# Mutating an antibody Fv against a DUF4287 protein

The target is a DUF4287 domain-containing protein from Bacteroidota, possibly one domain of it: MDKALKTMIDNMPKNTGKSLAEWKKLLEEKSFAKHSEGVKYLKTEHNVTHGFANTIVTLSKDQDNSSEDLIENQYNGK

The starting binder is an antibody Fv: VH: EVKLHQSGAELVNPGASVKISCKAPGYIFTDYFLEWVKQRPGHGLEWIGEIDGDDGDTNYNEKFKDKATFTADTSSNTAYMQLSSLTSDDSAVYYCAKSLFDYWGQGTTVTVSS VL: DIELTQSPSSMYASLGERVTITCKASQDIHLLLNWFQQKPGKSPKTLIYHASMLHDGVPSRFSGSGSGQDYSLIISSLEFEDMGIYYCLQDLDEPITFGGGTKLELK

The site is largely helical. The VH loops face target K34, H35, S36 and K40, the VL loops face target M8 and the stretch from T49 to F52, and both chains meet target Q74 to G77. Residues are numbered sequentially along each chain, and binder residues are marked VH or VL. All structures and mutation effects here are computed, not measured.

1. Should I worry that VL H30K might wreck binding? No, it is predicted to enhance it. In CDR-L1, the histidine rests against target F52. Lysine keeps that contact and also reaches target N15, so its longer, flexible chain may suit this spot. The gain comes even though VL D56 loses its salt bridge to target K78 and VL D91 its hydrogen bond to target Y75. This mutant becomes the current lead.

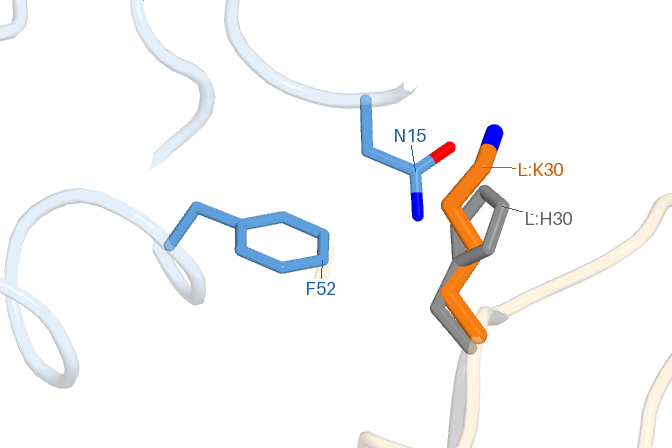
VL H30K beside target N15 and F52, with the old side chain gray, the new one orange and the target's residues blue. Dashes in these pictures mark polar contacts in a single prediction; only those that persist from model to model count as bonds in the text.

2. Plainly, does VH F33Y help or harm? Neither, according to the prediction. Both rings lie against target S36 and K40 from CDR-H1, and the added hydroxyl finds no hydrogen-bond partner on the target. The current lead stands.

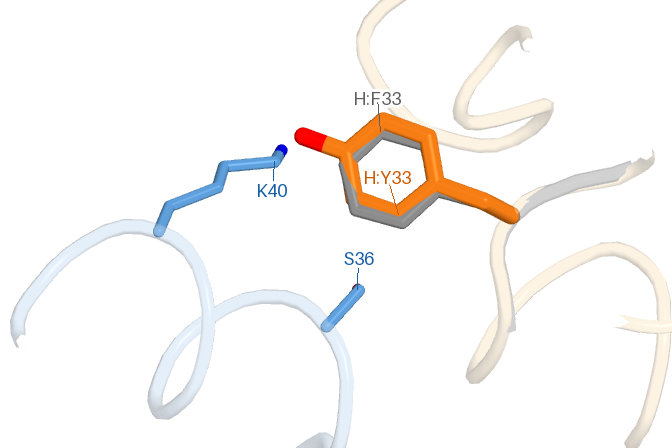
VH F33Y with target S36 and K40.

3. If I order the mutant with VH N59Y and VL L32F, should it bind better or worse than the current lead? Better, by prediction. In CDR-H2, the asparagine only grazes target K43, whereas tyrosine settles against target K40. In CDR-L1, phenylalanine meets the same target M8, G51 and F52 as leucine did, perhaps filling that nonpolar patch more fully. Either ring could account for the gain, and both are carried forward.

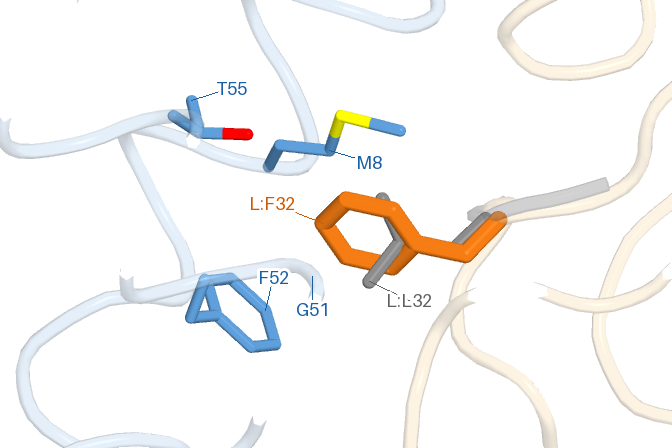
VL L32F with target M8, G51, F52 and T55.

4. Is there reason to fear that VH L100F spoils binding? No, modelled binding improves. The CDR-H3 leucine sits among target N54, Q74 and Y75. Phenylalanine retains these neighbors and extends to target H35, suggesting that the space favors a larger, flat side chain. VH Y103 also gains a hydrogen bond to the backbone of target G77. The mutation joins the current lead.

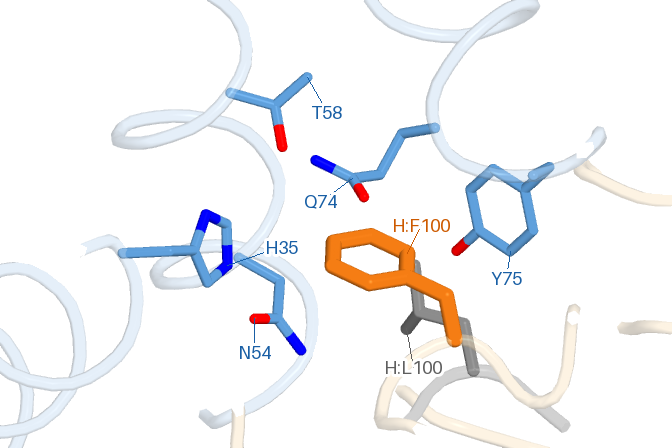
VH L100F with target H35, N54, T58, Q74 and Y75.

5. Put simply, is VL D93A a help or a harm? Neither, as predicted binding hardly moves. The CDR-L3 aspartate leans on target T49 without forming a salt bridge, and alanine merely brushes target H50. The T49 contact seems to contribute little. The current lead is unchanged.

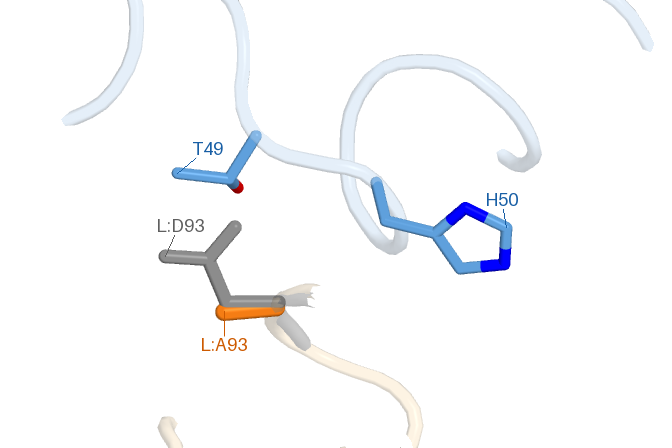
VL D93A with target T49 and H50.

6. Before I order VH D52S, how should it compare with the current lead? Worse, with a drop in predicted binding. This CDR-H2 aspartate forms salt bridges with target K34 and K40 and a hydrogen bond with target S36. Serine, shorter and uncharged, scarcely reaches S36, and VH D31, Y32 and F33 lose contacts too. A negative charge between these lysines probably helps seat the loops, and the aspartate stays.

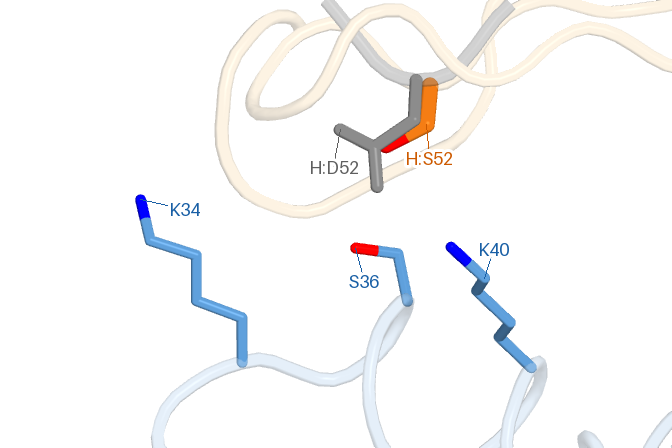
VH D52S with target K34, S36 and K40.

7. Could VH F33L with VH D57S ruin binding? No, the pair is predicted to leave it about the same. The phenylalanine covers target S36, V39 and K40, and the CDR-H2 aspartate pairs with K40. Neither replacement keeps a steady hold on the target, and VH D52 loses its own bridge to K40. The contacts do not explain why so much loss is tolerated. Neither mutation is kept.

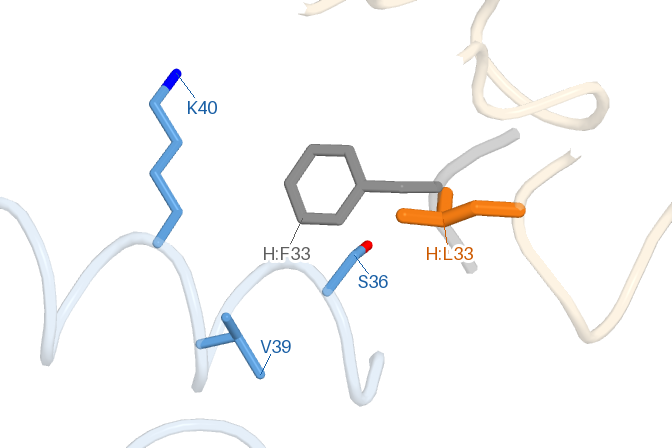
VH F33L with target S36, V39 and K40.

8. Does VH Y32D help or hurt? Neither, in the model. The CDR-H1 tyrosine lies against target H35 and Q74 and hydrogen-bonds to Q74, while aspartate only skims H35. VH F100 also slips off H35, though VH D102 picks up target N76. The tyrosine appears less important than its contacts suggest, but the current lead retains it.

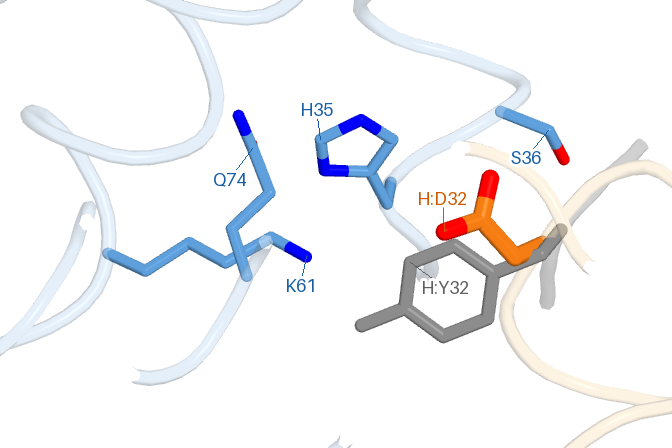
VH Y32D with target H35, S36, K61 and Q74.

9. Would an order of VL D91I get me a stronger or weaker binder? A far weaker one, by prediction. Both residues make a backbone hydrogen bond from CDR-L3 to target G51, but isoleucine replaces the aspartate's hydrogen bond to target Y75 with a nonpolar contact. Contacts also shift around target N76 and G77. The first mutant improved while losing the same Y75 bond, so a bulky, branched side chain fitting poorly in a polar spot may be part of the cost. The aspartate stays.

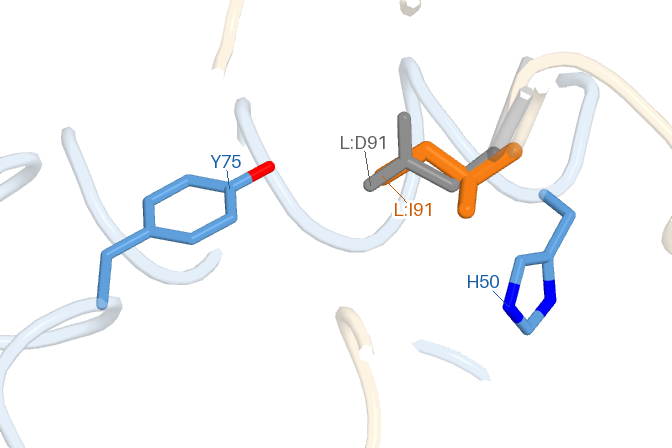
VL D91I with target H50 and Y75.

10. Should I be nervous about combining VL M53H and VL H55L? No, computed binding stays about level. In CDR-L2, position 53 trades simple contact with target D2 for hydrogen bonds to target D2 and E72. Position 55 goes the other way, giving up hydrogen bonds to target N76 and the Y75 backbone while resting against both residues. The effects may cancel, or both may be small. The current lead stands.

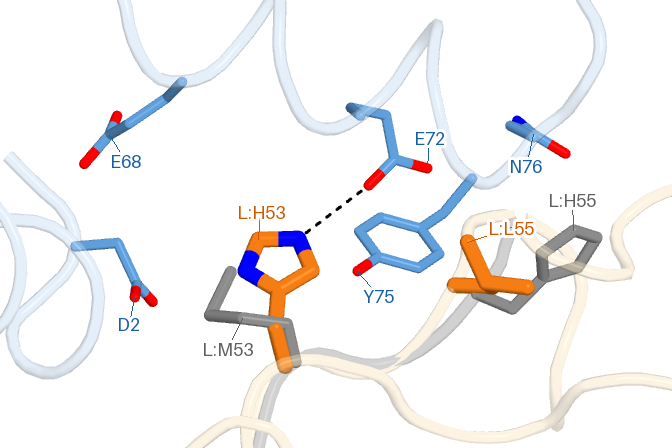
VL M53H and VL H55L with target D2, E68, E72, Y75 and N76.

11. Does VL D56N do good or harm? Neither, the prediction says. This CDR-L2 aspartate is attracted to target K78 but also sits near the like charge of target E72. Asparagine removes both interactions while keeping the contact and backbone hydrogen bond with target N76. Attraction and repulsion may have been roughly balanced. The mutation is not kept.

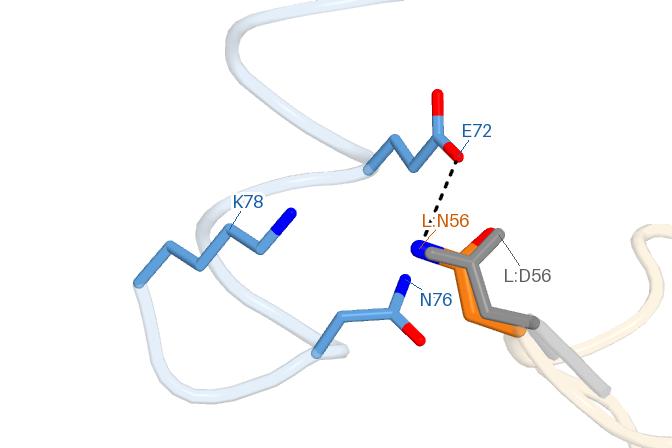
VL D56N with target E72, N76 and K78.

12. If I order VH F33D with VL D56G, should I expect tighter or looser binding? Neither, as it is predicted to be about the same. Aspartate gives up the ring's contacts with target V39 and K40 and only just meets S36. Glycine loses the bridge to target K78, the repulsion from E72 and most of the hold on N76. Together with the earlier mutants, this suggests that both positions are permissive. The current lead stays.

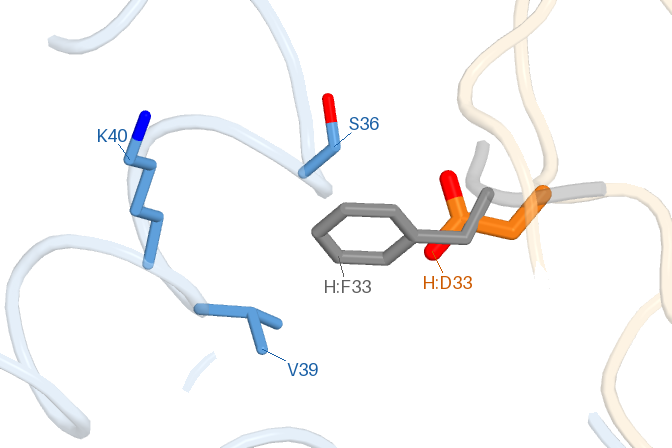
VH F33D with target S36, V39 and K40.

13. Need I worry about VH D52H with VH D57Q? Yes, binding is predicted to worsen. Histidine still hydrogen-bonds to target S36 and glutamine lies along target K40, but the salt bridges these positions made with target K34 and K40 are gone. Position 52 is the likelier cause, since VH D52S hurt alone and the mutant containing VH D57S did not, though this pair cannot settle it. Both aspartates stay.

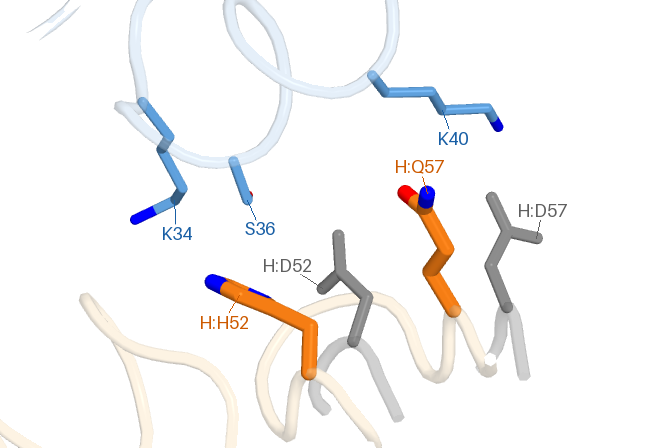
VH D52H and VH D57Q with target K34, S36 and K40.

14. Plainly, do VH L34M and VL H55L together help or harm? They help, according to the prediction. VH position 34, in CDR-H1, has no lasting target contact with either side chain. VL L55 keeps touching target N76 but loses the histidine's hydrogen bonds, and VH D102 leaves target Y75. These contacts do not explain the gain. Methionine might adjust the loop from within, but neither mutation is tested alone. Both are carried forward.

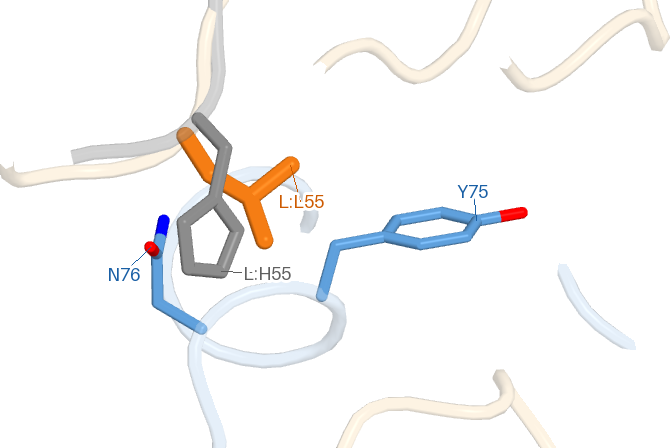
VL H55L with target Y75 and N76.

15. Is a mutant with VH F100P and VL K30N worth ordering over the current lead? No, its predicted binding is worse. Proline keeps target Q74 and Y75 but no longer reaches H35 or N54, and VH D31 and Y32 lose contacts as well. Asparagine stays against target F52 and hydrogen-bonds to N15. Losing the ring is a plausible cause, given the gain from VH L100F, but this pair also removes the helpful lysine. Neither mutation is kept.

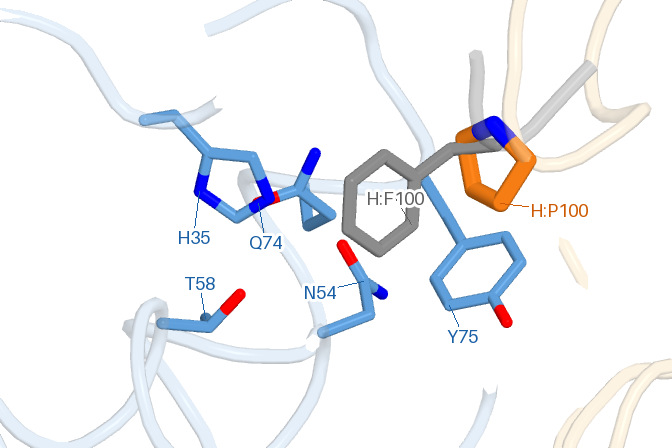
VH F100P with target H35, N54, T58, Q74 and Y75.

The best design overall is mutant 14, which carries VH L34M, N59Y and L100F with VL H30K, L32F and H55L. It is predicted to bind far better than the start, and its modelled interface is confident.

Its sequence is: VH: EVKLHQSGAELVNPGASVKISCKAPGYIFTDYFMEWVKQRPGHGLEWIGEIDGDDGDTYYNEKFKDKATFTADTSSNTAYMQLSSLTSDDSAVYYCAKSFFDYWGQGTTVTVSS VL: DIELTQSPSSMYASLGERVTITCKASQDIKLFLNWFQQKPGKSPKTLIYHASMLLDGVPSRFSGSGSGQDYSLIISSLEFEDMGIYYCLQDLDEPITFGGGTKLELK

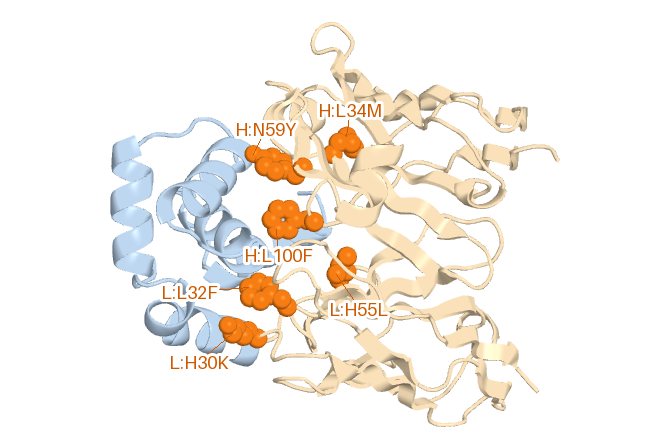
The final complex, with the target pale blue, the binder pale orange and the side chains that differ from the start as orange spheres.

Against this target, the predictions favor an aromatic ring at VH 100 among target H35, N54, Q74 and Y75, and lysine at VL 30 beside target N15 and F52. They favor aspartate at VH 52, near target K34, S36 and K40, and at VL 91, beside target G51 and Y75. Tyrosine at VH 59 with phenylalanine at VL 32 is supported only as a pair, as is methionine at VH 34 with leucine at VL 55. VH 32, 33 and 57 and VL 56 and 93 appear tolerant of the changes tried. The predictions argue against removing the charge at VH 52, against pairing proline at VH 100 with asparagine at VL 30, and most strongly against isoleucine at VL 91.